Design review of an antibody Fv against KhpA

Target, the RNA-binding protein KhpA from Candidatus Beckwithbacteria bacterium (possibly a single domain of it): MQELLHYILEGIVDHPEDIEIRGNESEFGFINLEVKVNPEDMGKVIGKRGQTIGAIRKLLRVKAIKLGKRFQLTLLDEQQKD

Starting Fv: VH: QVQLVQSGAEVKKPGSSVKVSCKASGGFGSYTAISWVRQAPGQGLEWMGWILPKKGRTNYAQKFQGRVIITADESSNTAYMELNSLKSEDTAVYYCAKHQEPIIRGRELYLQGALGIWGQGTMVTVSS VL: DIVLTQTPLSLPVSLGDQASISCRSSQSLLHSDGNNYLHWYLQKPGQSPKLLIYKASNRASGVPDRFSGSGSGTDFTLKISRVEAEDLGVYFCSQSDEDGRQTFGAGTKLELK

Structure prediction before any mutation:
Amino acid sequence: MQELLHYILEGIVDHPEDIEIRGNESEFGFINLEVKVNPEDMGKVIGKRGQTIGAIRKLLRVKAIKLGKRFQLTLLDEQQKD
Amino acid sequence: QVQLVQSGAEVKKPGSSVKVSCKASGGFGSYTAISWVRQAPGQGLEWMGWILPKKGRTNYAQKFQGRVIITADESSNTAYMELNSLKSEDTAVYYCAKHQEPIIRGRELYLQGALGIWGQGTMVTVSS
Amino acid sequence: DIVLTQTPLSLPVSLGDQASISCRSSQSLLHSDGNNYLHWYLQKPGQSPKLLIYKASNRASGVPDRFSGSGSGTDFTLKISRVEAEDLGVYFCSQSDEDGRQTFGAGTKLELK
Repeated sequence: MQELLHYILEGIVDHPEDIEIRGNESEFGFINLEVKVNPEDMGKVIGKRGQTIGAIRKLLRVKAIKLGKRFQLTLLDEQQKD
Repeated sequence: QVQLVQSGAEVKKPGSSVKVSCKASGGFGSYTAISWVRQAPGQGLEWMGWILPKKGRTNYAQKFQGRVIITADESSNTAYMELNSLKSEDTAVYYCAKHQEPIIRGRELYLQGALGIWGQGTMVTVSS
Repeated sequence: DIVLTQTPLSLPVSLGDQASISCRSSQSLLHSDGNNYLHWYLQKPGQSPKLLIYKASNRASGVPDRFSGSGSGTDFTLKISRVEAEDLGVYFCSQSDEDGRQTFGAGTKLELK
């Protein structure tokens, strides 16, 4: 899960050195993925109307099904610290 | 869901080697890390080293550098720990344990997580 | 090198007691990401260690809420609000570093009076 996400993000961001991915598996095979990118790359990762992040979630869902797992993807934004 | 199943107990003579196996049910993920930890009878826990099976990277505790070899076979989903030049002080239960998921920063992996899943242990007895 | 000192080494209790175990680190375990990389394990008689608490205060999956971890920097505590028979065994604190290296305390044996 994390490797696929990392590979995709490296291909679309301008600041790959600022990518941070944390993953935890909870009970019943649920995977919580938290992602941080450079603020300048947030728009690239989200895409217009969320199309890019939606595509990323779809690809991750296919991988998760193959592994028999469920997941949640959270894109962390410093402006959303409330 | 991941279980770690280790090979059976072994009795060895001083000067010989032992190779303990650890099979991961469900296989290795690309960022899975497996540590080896031993426990002498009535003693505490001693970390020996880790392997990233899919990356081919290892890290050894200074005390075991030069005597321990940690390997993995991706096709069988099995990690191995080989300890050479056995002494009576090496009599212990040897555990494999899976790290919690790593932190990824840029191109680097940080294995700061706890040891979340442990094998059942393998008793290795070294006696004349 | 980081040294973890556990106290007490033996803790006799009656069932239903509150128990408290201390772990002191020779160096701060507080990382720049705001987490303390100190963990707690329970090894029941004849069993492998099992993770109870990770990063000072987070309970691992399936761990009852009578277990709680606290502390920061160099001083950490594991508390059991009501000791049950299944809680008996040896408790180890542990630290992990960025290279994945692990260090363990000497253990605290929780046993019946």

The site spanned the target's N-terminal helix (Gln2, Glu3, His6) and the stretch from Ile19 into the strand carrying Glu20, Ile21 and Arg22. Heavy-chain CDR-H3 lay along that strand and reached the helix, which CDR-H1 also touched, while light-chain Asp33 paired with target Arg22. Numbering is sequential along each chain and follows no antibody scheme.

All structures and outcomes were computed predictions, and nothing was measured in a laboratory. Each trial altered the running best, initially the starting Fv.

1. Heavy-chain G106Y ranked far worse. The glycine backbone had hydrogen-bonded to target His6 and Ile19, whereas the tyrosine variant could not be placed reliably. So close an approach may leave no room for a side chain, or may need a backbone shape that glycine adopts most easily.

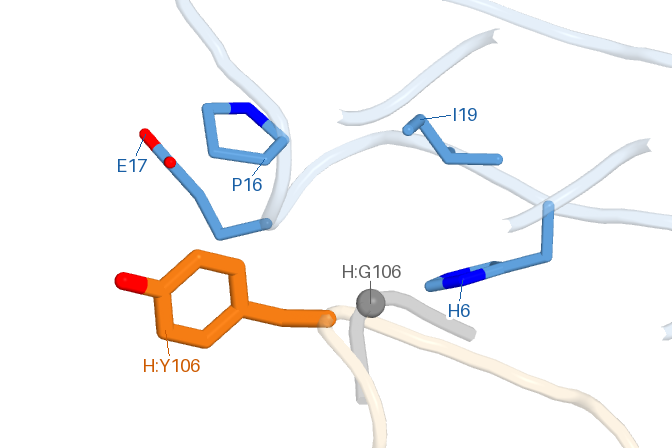
Heavy-chain G106Y near target His6, Pro16, Glu17 and Ile19, with the old residue gray, the new one orange and the target blue. Throughout, dashed lines are the polar contacts of just the one model drawn; the text counts only contacts that most of the models share.

2. Heavy-chain R105L was predicted to bind far worse. Arginine had rested against target Glu20 and formed a salt bridge with it, despite the like charge of target Arg22 nearby. Leucine gave no dependable binding arrangement, suggesting that the charge pair helped anchor the loop.

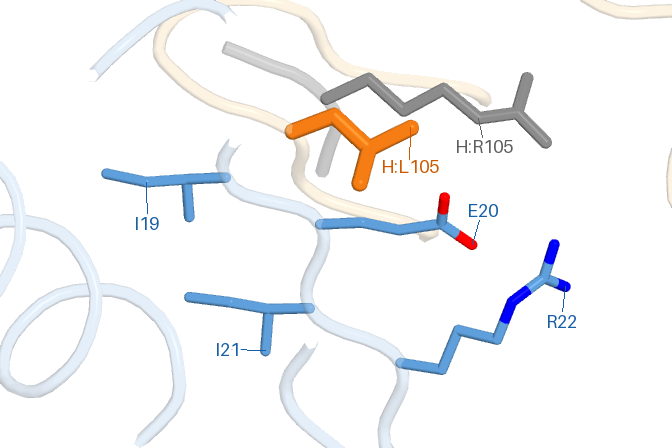
Heavy-chain R105L, overlaid on the earlier pose, beside target Glu20 and Arg22.

3. Heavy-chain P102N greatly improved the modelled interface and became the running best. Proline's backbone had hydrogen-bonded to target Gln2; asparagine bonded to Gln2 and also paired backbones with target Gly23, plausibly using the amide hydrogen that proline lacks. The Fv shifted, giving heavy-chain Lys98 a salt bridge to target Glu25 and heavy-chain Gln100 contacts with target Asn24 and Glu25. Heavy-chain Tyr31 lost its bond to target His6, and heavy-chain Ile104 its packing against target Ile21.

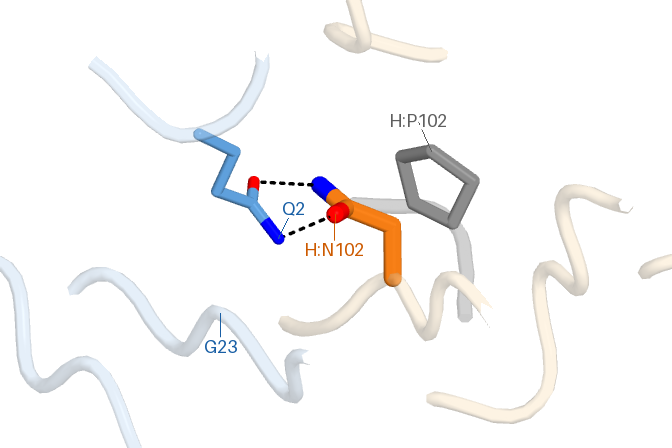
Heavy-chain P102N with target Gln2 and Gly23.

4. Heavy-chain I104T was expected to reduce affinity. Threonine kept the backbone hydrogen bond to target Ile21 but lost isoleucine's packing against target His6. A larger nonpolar side chain apparently contributed something beyond the backbone pairing.

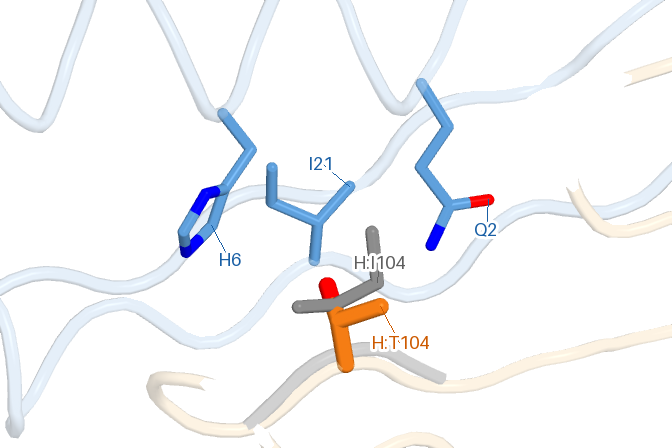
Heavy-chain I104T near target Gln2, His6 and Ile21.

5. Heavy-chain G106I/light-chain Y54F ranked far worse. No trustworthy complex emerged to compare with the glycine's bonds to target His6 and Ile19. The framework tyrosine had only grazed target Asn24, so trial 1 makes the glycine replacement the likelier cause, although the changes were not separated.

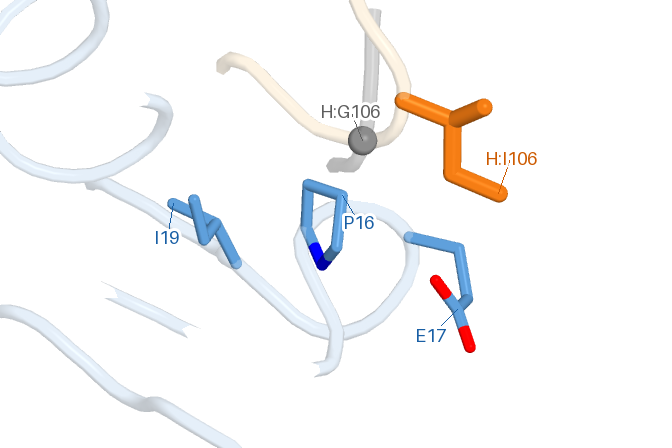
Heavy-chain G106I beside target Pro16, Glu17 and Ile19.

6. Light-chain D33W was predicted to be harmless but no better, and was not kept. Tryptophan traded the salt bridge with target Arg22 for a hydrogen bond to target Glu20 and broad packing that reached target Glu34, Lys36 and Leu76. Hydrogen bonds appeared elsewhere, but heavy-chain Glu101 also lost its salt bridge to Arg22, so gains and losses may have cancelled.

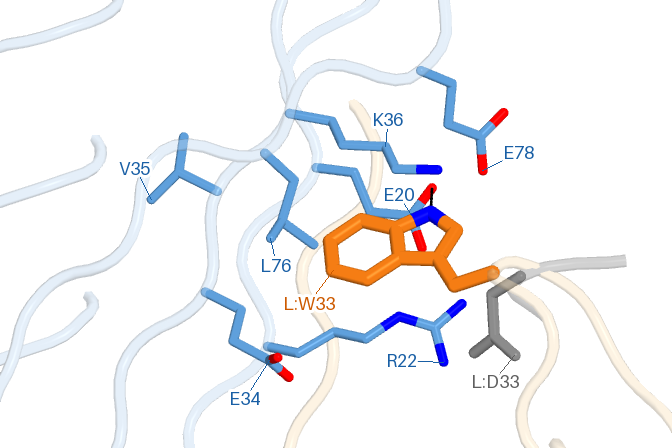
Light-chain D33W, with the old binder overlaid on the new pose, near target Glu20, Arg22, Glu34, Lys36 and Leu76.

7. With heavy-chain Y31D, the modelled interface deteriorated. The ring had lain against target Gln2 and Glu3. Aspartate hydrogen-bonded to the Glu3 backbone, but gave up that packing and brought two negative charges together, either of which could have outweighed the new bond.

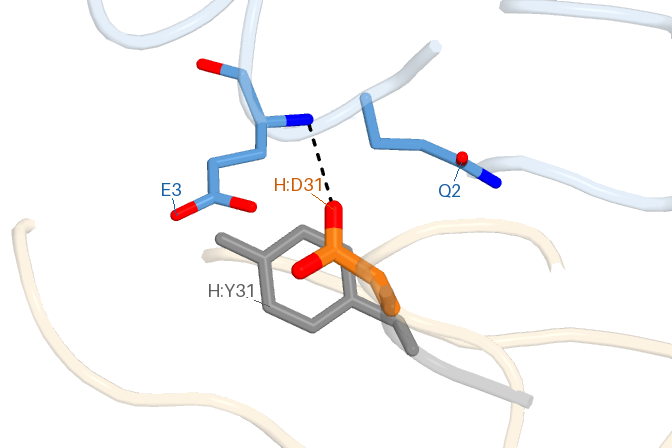
Heavy-chain Y31D with target Gln2 and Glu3.

8. Heavy-chain Q100S ranked about the same and was not adopted. Serine preserved the backbone bond to target Glu25 while losing glutamine's contact with target Asn24, which therefore seemed to matter little.

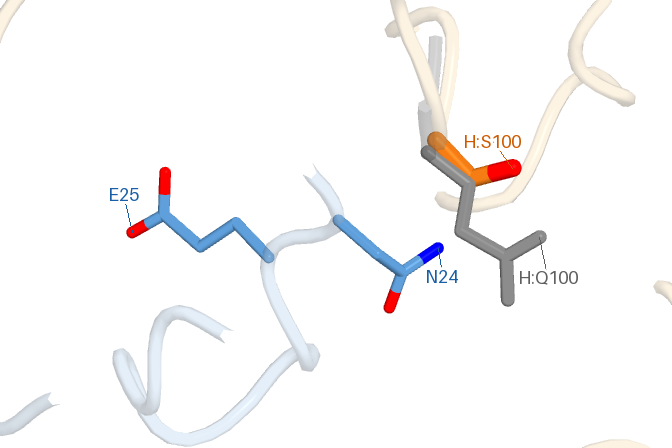
Heavy-chain Q100S next to target Asn24 and Glu25.

9. Heavy-chain I103L was predicted to bind better and was carried forward. Isoleucine had touched target Glu20 and Arg22, whereas leucine touched only Arg22. Heavy-chain Arg105 also ceased to lie close to that target arginine, so reduced repulsion may explain a gain made with fewer packing partners.

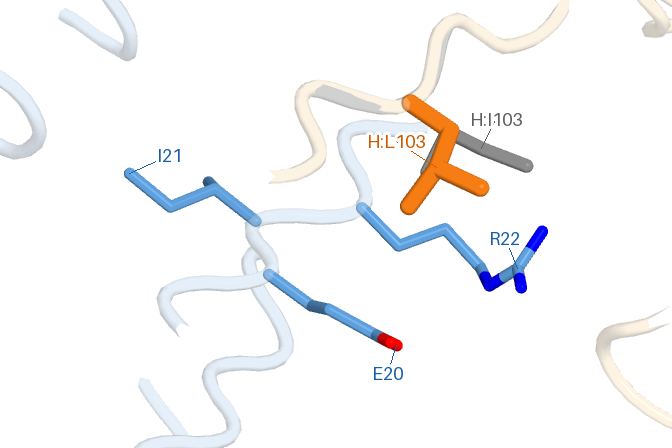
Heavy-chain I103L alongside target Glu20, Ile21 and Arg22.

10. Heavy-chain N102F/I104L was expected to enhance affinity and became the running best. Phenylalanine replaced the hydrogen bond to target Gln2 with packing against target Gln2, Ile21 and Gly23. Leucine held the contact with target His6 and added packing against Ile21. Both kept their backbone bonds, though heavy-chain Gln100 lost its own to target Glu25. Better burial of nonpolar Ile21 is a plausible reason, but this trial could not divide the credit.

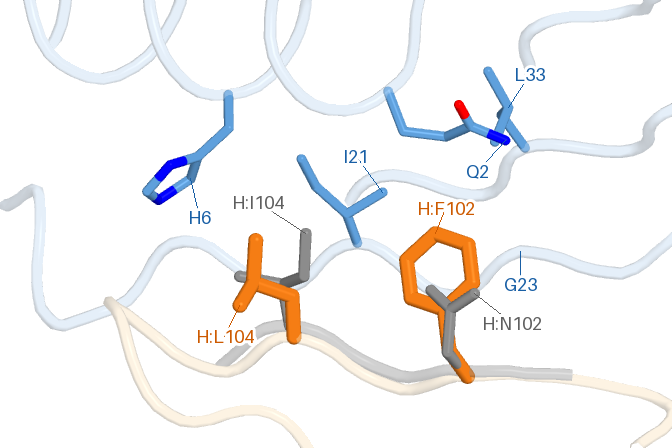
Heavy-chain N102F/I104L among target Gln2, His6, Ile21, Gly23 and Leu33.

11. Heavy-chain G26E left predicted binding essentially unchanged, and glycine stayed. A backbone hydrogen bond to target Lys69 gave way to a salt bridge with it, but the new carboxylate also approached target Glu25, perhaps offsetting the attraction.

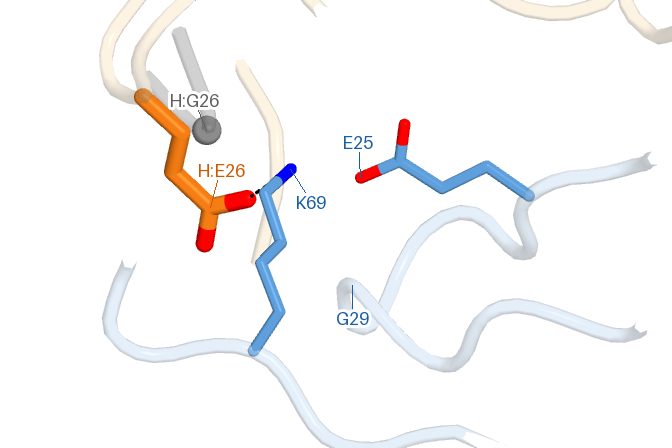
Heavy-chain G26E near target Glu25, Gly29 and Lys69.

12. Light-chain D33W, repeated on the newer running best, ranked worse. Tryptophan again exchanged the salt bridge to target Arg22 for broad packing and a bond to target Glu20. Other hydrogen bonds to Arg22 formed, but heavy-chain Gly26 lost its bond to target Lys69. The contacts did not clearly explain the difference from trial 6.

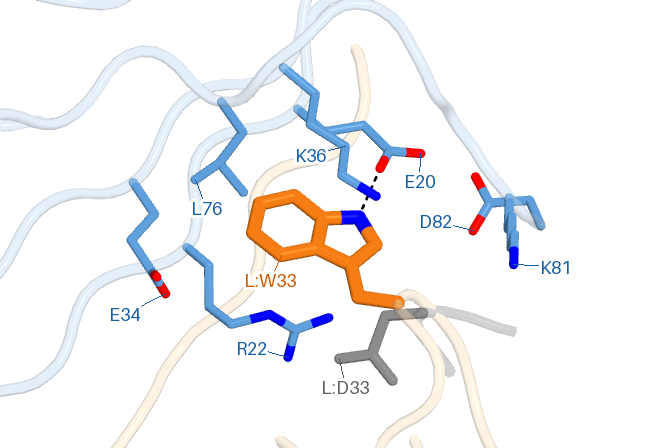
Light-chain D33W, with the old binder superposed on the new pose, beside target Glu20, Arg22, Glu34, Lys36 and Leu76.

13. Heavy-chain Y31H was predicted to be harmful. Histidine touched and hydrogen-bonded to target Gln2 but no longer covered target Glu3, and the bond from heavy-chain Gly26 to target Lys69 disappeared. As with aspartate, a new hydrogen bond seemed a poor substitute for tyrosine's wider contact.

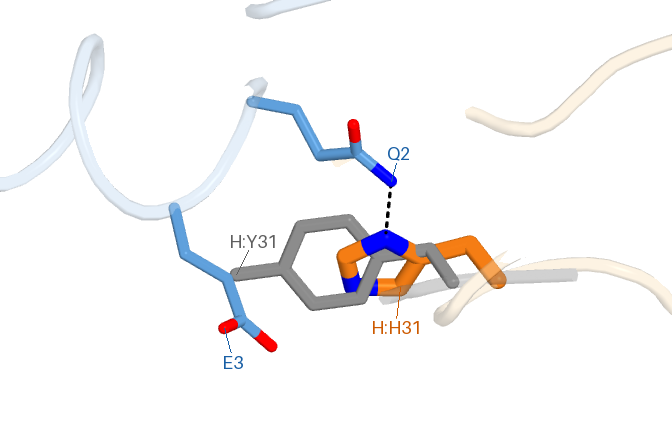
Heavy-chain Y31H beside target Gln2 and Glu3.

14. Heavy-chain S30D/light-chain S61Y improved the modelled interface, and both changes were kept. The heavy-chain serine had simply rested on target Glu3. Aspartate, despite that neighbouring negative charge, hydrogen-bonded to the backbone of target Met1, Gln2 and Glu3, as a carboxylate can when capping the free amides at a helix start. The light-chain serine had hardly reached target Glu27 and Phe28, whereas tyrosine settled against Phe28. Either change, or both, could account for the gain.

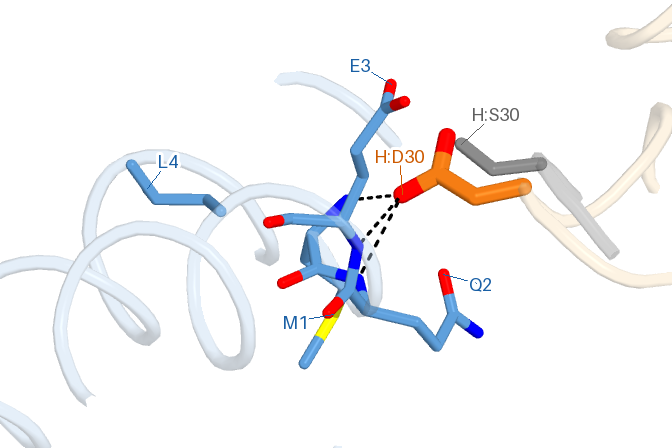
Heavy-chain S30D with target Met1, Gln2, Glu3 and Leu4.

15. Heavy-chain Y31K/light-chain D33F was predicted to bind far worse. Lysine retained contact with target Gln2 but lost target Glu3, forming no salt bridge to it. Phenylalanine spread over much the same patch as tryptophan had, at the cost of the salt bridge to target Arg22. Heavy-chain Asp30 also lost its bonds to the Met1 and Gln2 backbone, so the damage may have had several sources.

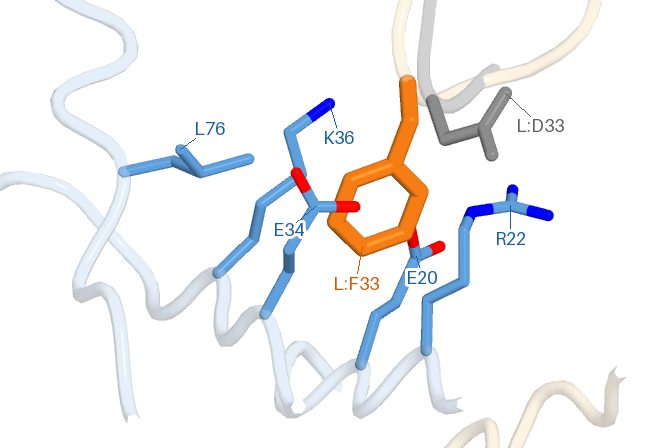
Light-chain D33F, with the old binder overlaid on the new pose, near target Glu20, Arg22, Glu34, Lys36 and Leu76.

16. Heavy-chain F102L was expected to reduce affinity sharply. The backbone still paired with target Gly23 and now bonded to target Gln2, but the ring's packing against target Gln2, Ile21 and Gly23 was gone. Heavy-chain Asp30 again lost part of its helix cap, suggesting that the ring also helped position the neighbouring loop.

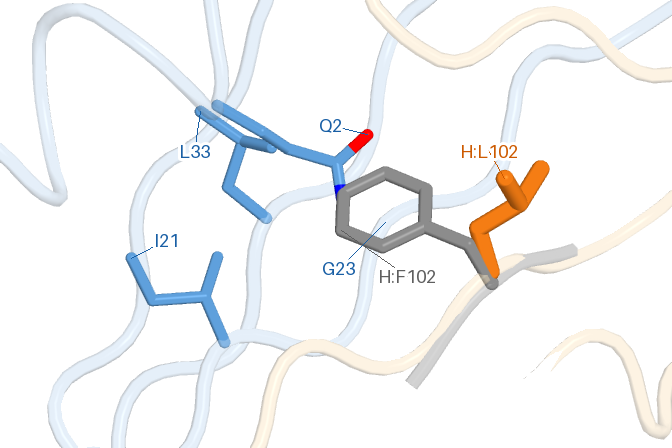
Heavy-chain F102L among target Gln2, Ile21, Gly23 and Leu33.

17. Heavy-chain I117V ranked about level with the running best and was not retained. Isoleucine had touched target Glu27, while the shorter valine made no consistent contact, so this interaction appeared dispensable.

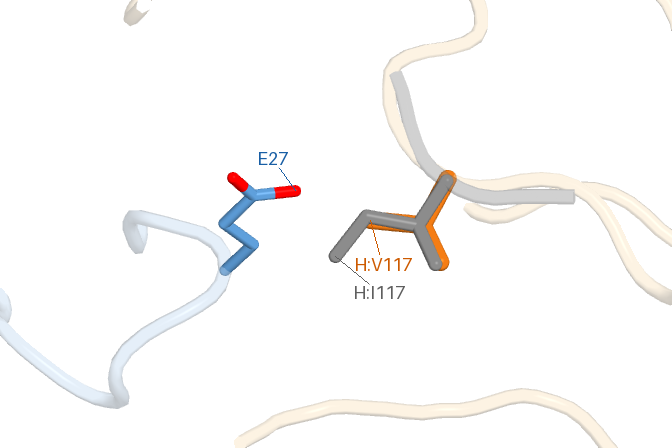
Heavy-chain I117V and target Glu27.

18. Heavy-chain D30Y ranked worse. Tyrosine leaned on target Glu3 but made none of aspartate's hydrogen bonds to the helix start. Glu3 also lost its packing with heavy-chain Tyr31 and its salt bridge with heavy-chain Lys55. A compact hydrogen-bond acceptor seemed to suit this position better than a bulky ring.

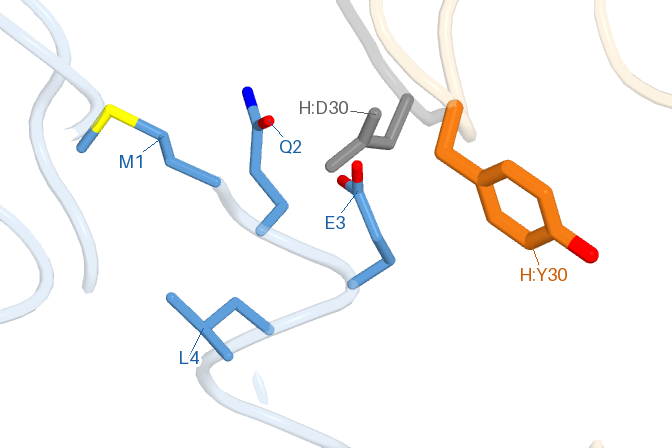
Heavy-chain D30Y near target Met1, Gln2, Glu3 and Leu4.

The overall best design came from trial 14 and carried heavy-chain S30D/P102F/I103L/I104L and light-chain S61Y. It ranked far better than the start, and its interface was predicted with confidence.

Final Fv: VH: QVQLVQSGAEVKKPGSSVKVSCKASGGFGDYTAISWVRQAPGQGLEWMGWILPKKGRTNYAQKFQGRVIITADESSNTAYMELNSLKSEDTAVYYCAKHQEFLLRGRELYLQGALGIWGQGTMVTVSS VL: DIVLTQTPLSLPVSLGDQASISCRSSQSLLHSDGNNYLHWYLQKPGQSPKLLIYKASNRAYGVPDRFSGSGSGTDFTLKISRVEAEDLGVYFCSQSDEDGRQTFGAGTKLELK

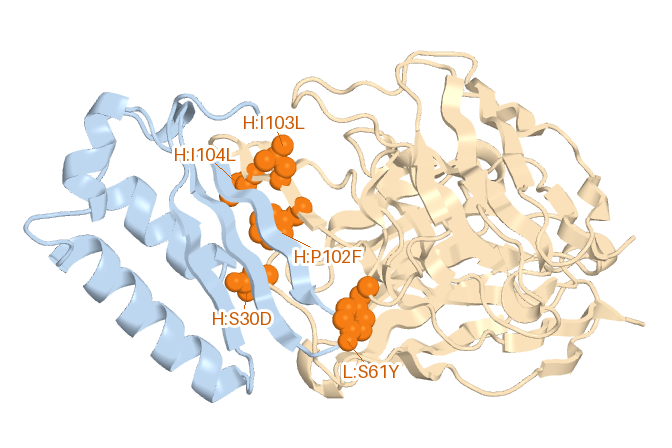
The whole final complex, with the target pale blue, the binder pale orange and side chains that differ from the start as orange spheres.

The predictions favored a heavy-chain CDR-H3 whose backbone paired with target Gly23, Ile21 and Ile19 through positions 102, 104 and 106. Among the residues tried, they preferred an aromatic phenylalanine at 102, a sizeable aliphatic side chain at 104 against target His6, and glycine at 106. Between these, heavy-chain Leu103 covered target Arg22 and heavy-chain Arg105 supplied a positive partner for target Glu20. Light-chain Asp33 and heavy-chain Glu101 provided negative partners for Arg22.

At the target's helix start, the predictions favored heavy-chain Asp30 as a cap and heavy-chain Tyr31 across Gln2 and Glu3. Light-chain Tyr61 on target Phe28 may have helped but was never tested alone. Heavy-chain positions 26, 100 and 117 each tolerated the one change tried.

On the heavy chain, the predictions argued against bulk at 106 or 30, proline or leucine at 102, loss of the arginine at 105, and smaller polar residues at 104 or 31. Replacing light-chain Asp33 with an aromatic residue widened its contact with the target but never produced a better-ranked design.